User: A histidine sits in a loop of my target, beside a helix with exposed hydrophobic side chains. The protein is 50S ribosomal protein L9 from the Parcubacteria group, and I have a 93-residue minibinder for that site.

Target: MKISTTIEKTAEEELKKIQELASGIDGFEVTIQVKVGEEGQLFESINQQKISDKLKDSGFEVKKSQIDLPDPIKELGEFPVKINLEHNLEAEIKVIVAEEKI

Starting binder: SFRRLARRLNFYMFVLTIIFRRYGLDAESIKARLKIVEESSKSLEEEAERVIELIEEEMSGQPMSELAAAILEILKKPLRRLLREIREEARRQ

Backbone model:
């Protein structure tokens, strides 16, 4: 009884965390710091792989093929990016490309 | 509407995959089995029923930690509620 009740409480907490993680990808904000040149151009463009890596750092396992980004991001700003999830689900994240400070 | 209910079912399928990955179960196998359920089911009701059956089959067919089993057992509760809502919606049609 006591052990079962403890496991049930832990399981409820874990399921809640997993559900929060799963629902949290829609509207998630990913900030990528980049270096810019004298004319404001990015030293590097932001591609699907970079976004995938950043999402993984936040606990979202999203393959680059799931990220709808036809052209790499080449400027500072905020960019809505669609993510194709399993089971015909879609999410939209916000990729924030910001200038790296010293 | 059936669209709203289908989104809820898809959400739980996604959650199930995450559970399998986190607790050392075969996430790729469950994804493939869920895809078959999605593709071969004739109705949302059948799809929801088969998702619940799949969870029960996985729980009885392989060893897993007490915690993983408890999580899957708890997940069946909202799935059963969803199935009831789907059946009610079907009657309104």
């Amino acid at each position: 009884m006591k052990i079962s009740t403890t496991i049930e409480k832990t399981a409820e907490e874990e399921l809640k965390k997993i559900q929060e993680l799963a629902s949290g990808i829609d509207g998630f904000e990913v900030t990528i710091q980049v270096k810019v040149g004298e004319e404001g151009q990015l030293f590097e463009s932001i591609n699907q792989q970079k976004i995938s890596d950043k999402l993984k750092d936040s606990g979202f396992e999203v393959k680059k093929s799931q990220i709808d980004l036809p052209d790499p991001i080449k400027e500072l700003g905020e960019f809505p990016v669609k993510i194709n999830l399993e089971h015909n689900l879609e999410a939209e994240i916000k990729v924030i490309v910001a200038e790296e400070k010293i | 509407s059936f669209r709203r209910l289908a989104r809820r079912l898809n959400f739980y399928m996604f959650v199930l995959t995450i559970i399998f990955r986190r607790y050392g179960l075969d996430a790729e196998s469950i994804k493939a089995r869920l895809k078959i359920v999605e593709e071969s089911s004739k109705s949302l009701e059948e799809e929801a029923e088969r998702v619940i059956e799949l969870i029960e089959e996985e729980m009885s067919g392989q060893p897993m930690s007490e915690l993983a089993a408890a999580i899957l057992e708890i997940l069946k509760k909202p799935l059963r509620r969803l199935l009831r809502e789907i059946r009610e919606e079907a009657r309104r049609q």

How do they meet?

Advisor: Binder helices 1 and 2 surround that histidine, His87, while helices 1 and 4 lie along the target helix from Ile7 to Ser23. All structures and binding effects here are computed, not measured. Each mutant is compared with its parent, the best design so far.

User: What's the likely effect of Phe14Tyr with Arg22Tyr in the binder?

Advisor: Likely no real change, so the parent stays. In helix 1, Tyr14 keeps the phenylalanine's contacts with target Ala22 and Leu85 and adds Glu86 and Leu89. Tyr22 still meets target Ile18 and also reaches Leu21. The wider contact brings no net predicted benefit.

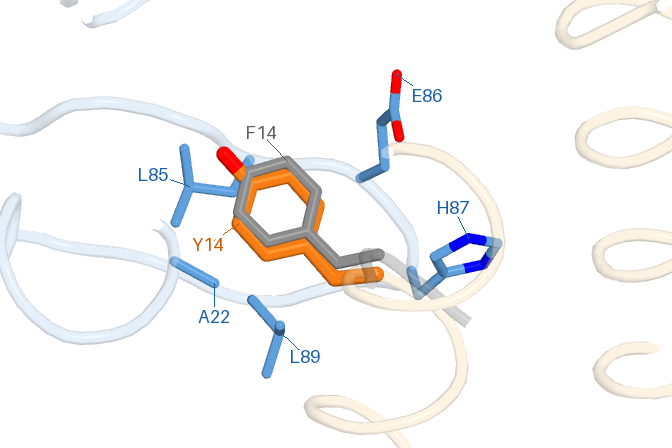
Phe14Tyr, with the old side chain gray, the new one orange, and target Ala22, Leu85, Glu86, His87 and Leu89 blue. The close-ups each come from a single predicted structure, whose polar contacts are dashed; the text goes by what most predictions agree on, which may be fewer bonds.

User: Compare Met13Asp with the parent: which binds more tightly?

Advisor: The parent, by a large predicted margin. Met13 in helix 1 rests against target His87, whereas the mutant has no reliable placement. Burying a charge in place of a hydrophobic side chain is probably costly.

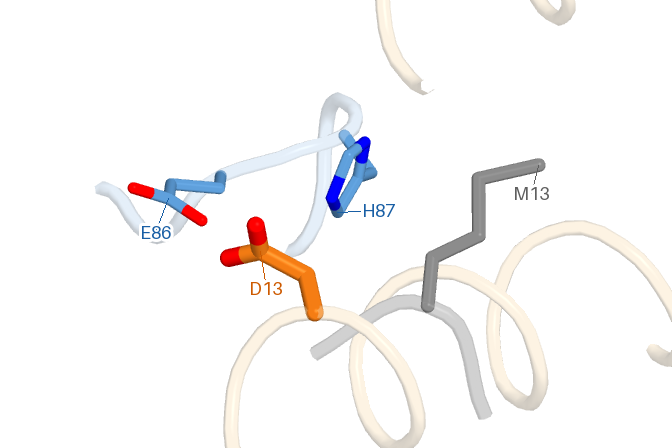
Met13Asp laid onto the parent's pose, with target Glu86 and His87.

User: Is Glu38His going to bind worse?

Advisor: No, it is predicted to bind better and becomes the parent. Glu38 in helix 2 hydrogen-bonds to target His87, while His38 only grazes Asn88. Elsewhere, binder Thr17 gains a hydrogen bond to His87, and binder Phe14 reaches target Glu86 and Leu89. The benefit may be indirect, with helix 1 settling better against the loop.

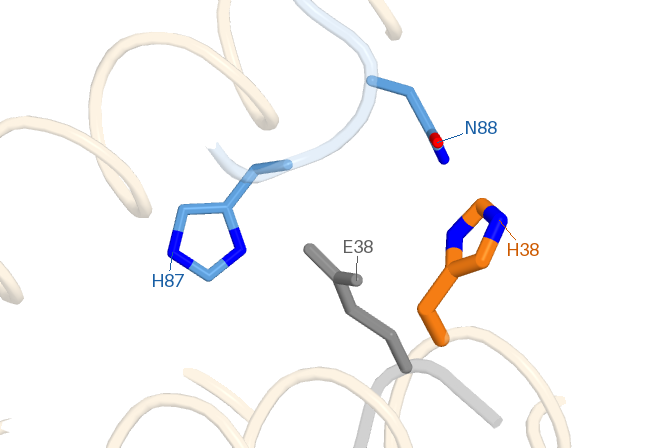
Glu38His with target His87 and Asn88.

User: What should I expect from Ile74Leu?

Advisor: Likely no real change, and it isn't kept. In helix 4, Ile74 touches target Ala11, Glu12 and Leu15. Leucine holds the first two, but both it and binder Leu75 lose Leu15, suggesting some slack in this packing.

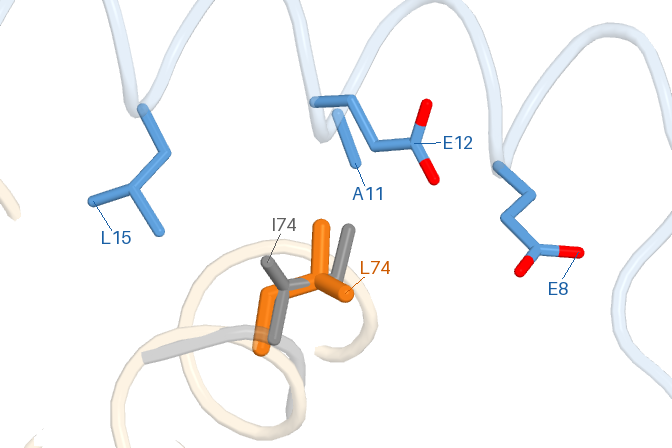
Ile74Leu with target Glu8, Ala11, Glu12 and Leu15.

User: Which binds more tightly, Phe11Ile or the parent?

Advisor: Neither; the predictions look equivalent, so Phe11 stays. Its ring, on helix 1, lies over target Gln19, Ala22 and Ser23. Isoleucine meets target Leu89 instead, and binder Val15 picks up target Ile18, so the new packing may offset the loss.

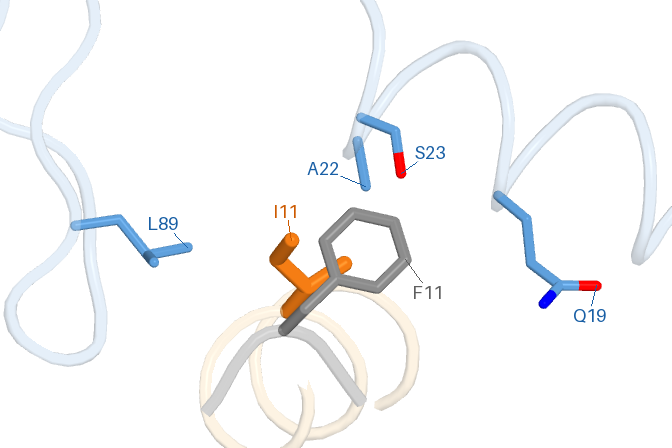
Phe11Ile with target Gln19, Ala22, Ser23 and Leu89.

User: Will Ile19Gln bind worse?

Advisor: Yes, far worse in the prediction. Ile19 in helix 1 only brushes target Leu15 and Ile18, yet the mutant finds no dependable pose. Such light contacts hardly explain the loss, though a polar amide may suit these hydrophobic surroundings poorly.

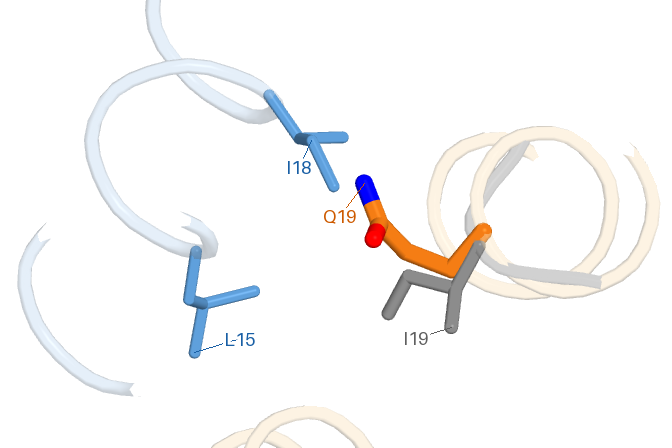
Ile19Gln laid onto the parent's pose, with target Leu15 and Ile18.

User: What's the likely effect of His38Asp?

Advisor: Likely a large loss. His38 has just a glancing contact with target Asn88, but with aspartate the binding mode becomes uncertain. Perhaps negative charge is unfavorable here, and the longer glutamate partly compensates by bonding to target His87.

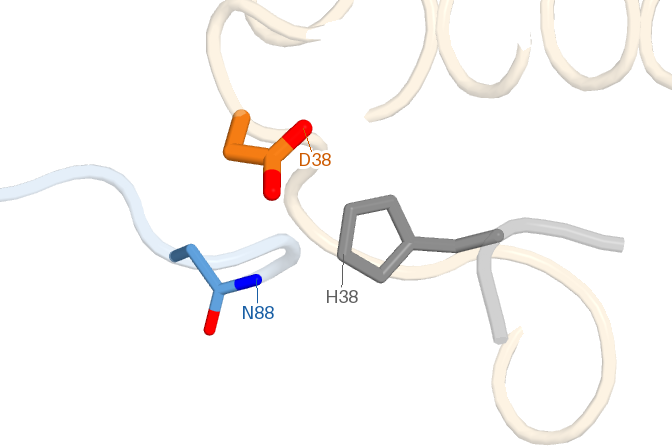
His38Asp laid onto the parent's pose, with target Asn88.

User: Between Phe14Asn and the parent, which binds more tightly?

Advisor: The parent is predicted to, by far. Phe14 spans target Ala22, Leu85, Glu86 and Leu89, while asparagine scarcely reaches Ala22. Binder Met13 and Thr17 also lose target His87, and binder Arg21 loses its salt bridge to Glu86. A large ring here seems to support the surrounding interface.

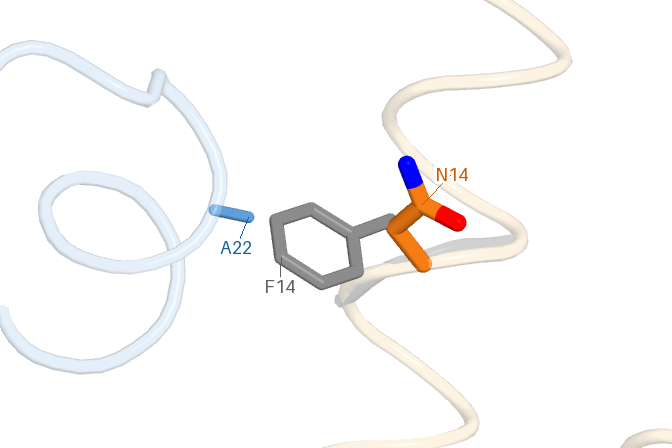
Phe14Asn with target Ala22, the parent laid onto the mutant's pose.

User: Is Ile71Leu going to bind worse?

Advisor: No, about equally as modelled, and the parent stays. Either side chain on helix 4 contacts target Ala11, Glu14 and Leu15, although binder Leu75 loses Leu15 in the mutant. Similar hydrophobic bulk appears sufficient.

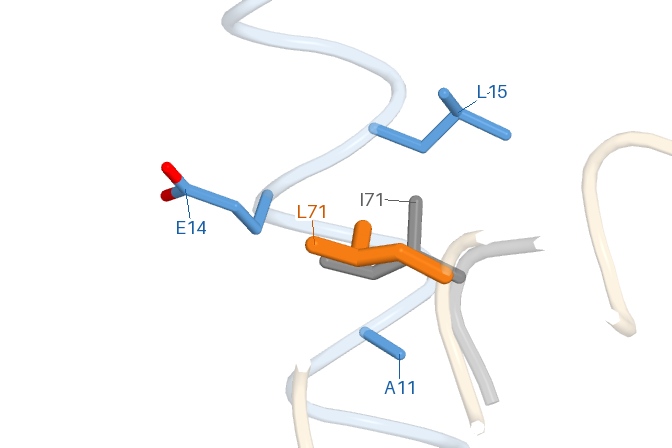
Ile71Leu with target Ala11, Glu14 and Leu15.

User: What are Phe20Tyr and Ile74His likely to do together?

Advisor: Likely improve binding, and both are carried forward. Position 20 in helix 1 has no persistent target contact either way. His74 gives up isoleucine's packing against target Ala11 and Leu15, keeps Glu12, and hydrogen-bonds to the side chain and backbone of Glu8. A hydrogen-bond donor plausibly suits this acidic patch, but neither mutation is tested alone.

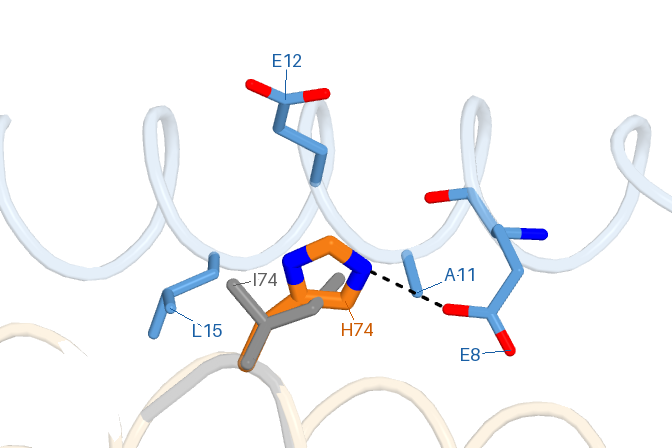
Ile74His with target Glu8, Ala11, Glu12 and Leu15.

User: Compare Asn10Thr plus Phe11Asp with the parent: which binds more tightly?

Advisor: The parent, by a wide computed margin. In helix 1, Asn10 hydrogen-bonds to the backbone of target His87 and touches Leu89, while Phe11 covers target Gln19, Ala22 and Ser23. The mutant cannot be placed reliably. Threonine may be too short for that bond, aspartate may be a poor substitute for the ring, or both.

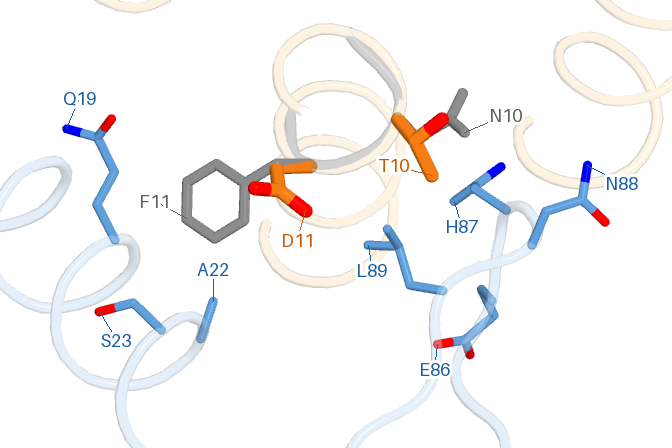
Asn10Thr and Phe11Asp laid onto the parent's pose, with target residues including Gln19, Ala22, Ser23, His87 and Leu89.

User: Will Leu34Arg with Leu67Lys bind worse?

Advisor: Yes, it is expected to be far worse. Leu34 in helix 2 leans on target His87, and Leu67 in helix 4 on target Thr10 and Ala11. With both charged, no convincing complex emerges. Either mutation could spoil hydrophobic packing.

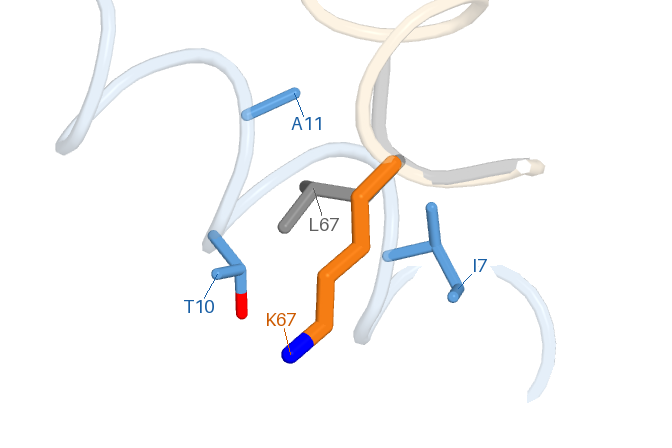
Leu67Lys laid onto the parent's pose, with target Ile7, Thr10 and Ala11.

User: What's the likely effect of Met13Leu with Phe14Trp?

Advisor: Likely a gain, making this the parent. Leu13 preserves methionine's packing and backbone hydrogen bond with target His87. Trp14 keeps target Ala22, Leu85 and Leu89 and adds Glu86, which Phe14 no longer touches in the outgoing parent. Binder Asn10 and His74 gain packing against target His87 and Ala11 respectively, while binder Ile18 loses target Ala22 and binder Ile19 loses target Ile18. The larger ring may fill the space between helix and loop better, though the credit belongs to the pair.

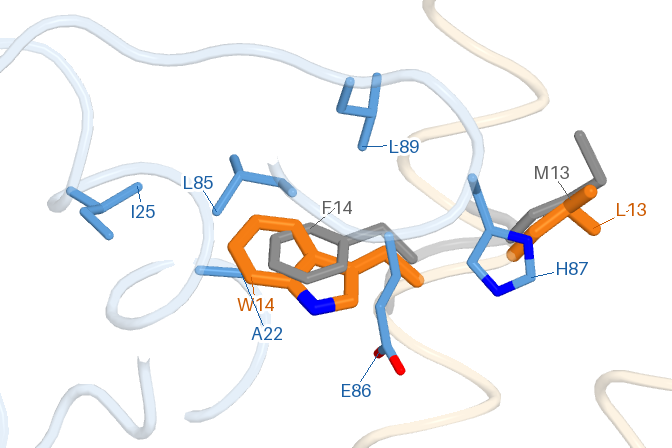
Met13Leu and Phe14Trp with target Ala22, Ile25, Leu85, Glu86, His87 and Leu89.

User: Which binds more tightly, Phe11Gly or the parent?

Advisor: The predictions strongly favor the parent. Glycine removes the ring covering target Gln19, Ala22 and Ser23, leaving no trustworthy pose. Since isoleucine is tolerated, the position probably needs hydrophobic bulk, and glycine may also loosen the helix.

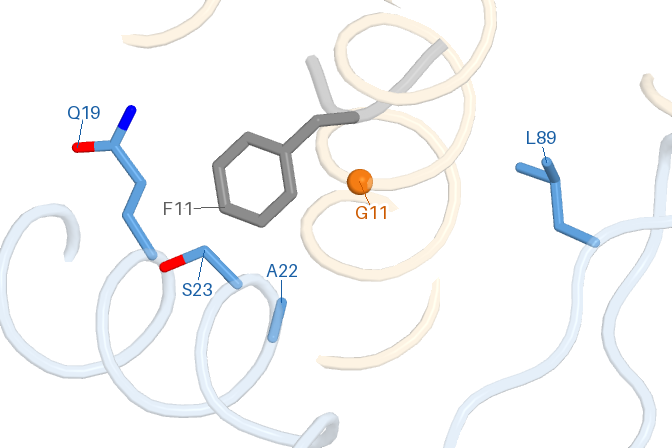
Phe11Gly with target Gln19, Ala22, Ser23 and Leu89.

User: Is Leu13Ile with His74Ile going to bind worse?

Advisor: Yes, far worse as computed. Ile13 still touches target His87 but loses the backbone hydrogen bond. Ile74 regains target Leu15 and forfeits the bonds to Glu8. Binder Asn10 also loses its packing against His87, Thr17 its bond to it, and Trp14 its contact with target Glu86. Earlier parents accommodate Ile74, so branching near the backbone at position 13 is a suspect, though unproven.

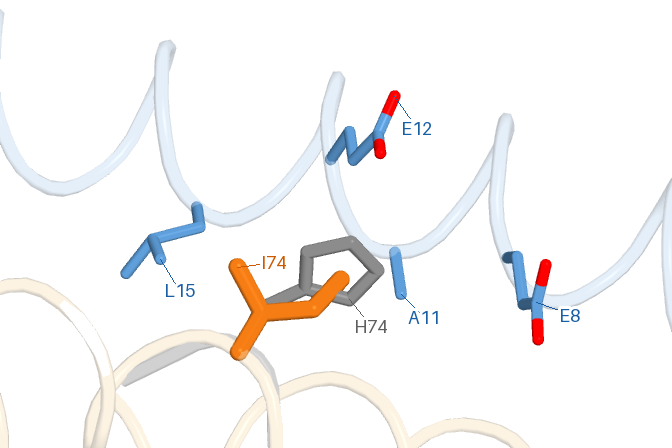
His74Ile with target Glu8, Ala11, Glu12 and Leu15.

User: What should I expect from Leu13Met with Thr17Gln?

Advisor: Likely a large loss. Met13 lacks leucine's hold on target His87, and Gln17, a turn along helix 1, only skims the residue that threonine hydrogen-bonds to. Binder Asn10 loses its bond to the His87 backbone, and binder Trp14 and Arg21 lose their packing and salt bridge with target Glu86. Methionine serves in earlier parents, which points tentatively to the longer glutamine displacing the loop.

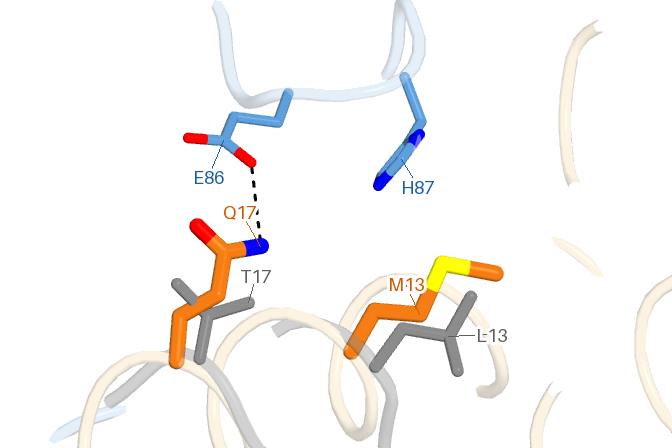
Leu13Met and Thr17Gln with target Glu86 and His87.

User: Which design comes out best?

Advisor: The one carrying Met13Leu, Phe14Trp, Phe20Tyr, Glu38His and Ile74His. It is predicted to bind far better than the start, with a confidently modelled interface.

Final binder: SFRRLARRLNFYLWVLTIIYRRYGLDAESIKARLKIVHESSKSLEEEAERVIELIEEEMSGQPMSELAAAILEHLKKPLRRLLREIREEARRQ

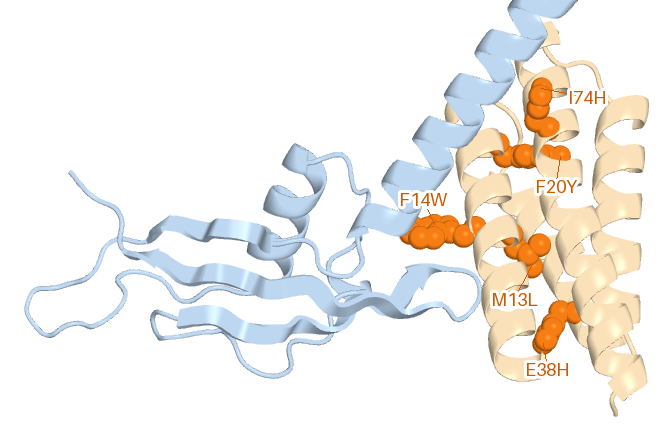
The final complex, with the target pale blue, the binder pale orange and side chains that differ from the start as orange spheres.

User: So what does this target want from a binder?

Advisor: The predictions favor a close fit around target His87, with hydrogen bonds from binder Asn10, Thr17 and the backbone at position 13, where leucine or methionine supplies packing. They favor a large aromatic at binder position 14, bridging target Ala22, Leu85 and Leu89, and hydrophobic side chains at binder positions 11 and 19. Histidine is preferred over either acid at 38.

In the best model, binder Arg21 and Lys31 pair with target Glu86. Binder Leu67, Ile71 and Leu75 cover the target helix, with leucine equally acceptable at 71, and binder His74 bonds to target Glu8.

The predictions argue against aspartate at binder position 13 or 38, glycine at 11, asparagine at 14 and glutamine at 19. They also disfavor Thr10 with Asp11, Arg34 with Lys67, Ile13 with Ile74, and Met13 with Gln17, although that evidence applies only to the pairs.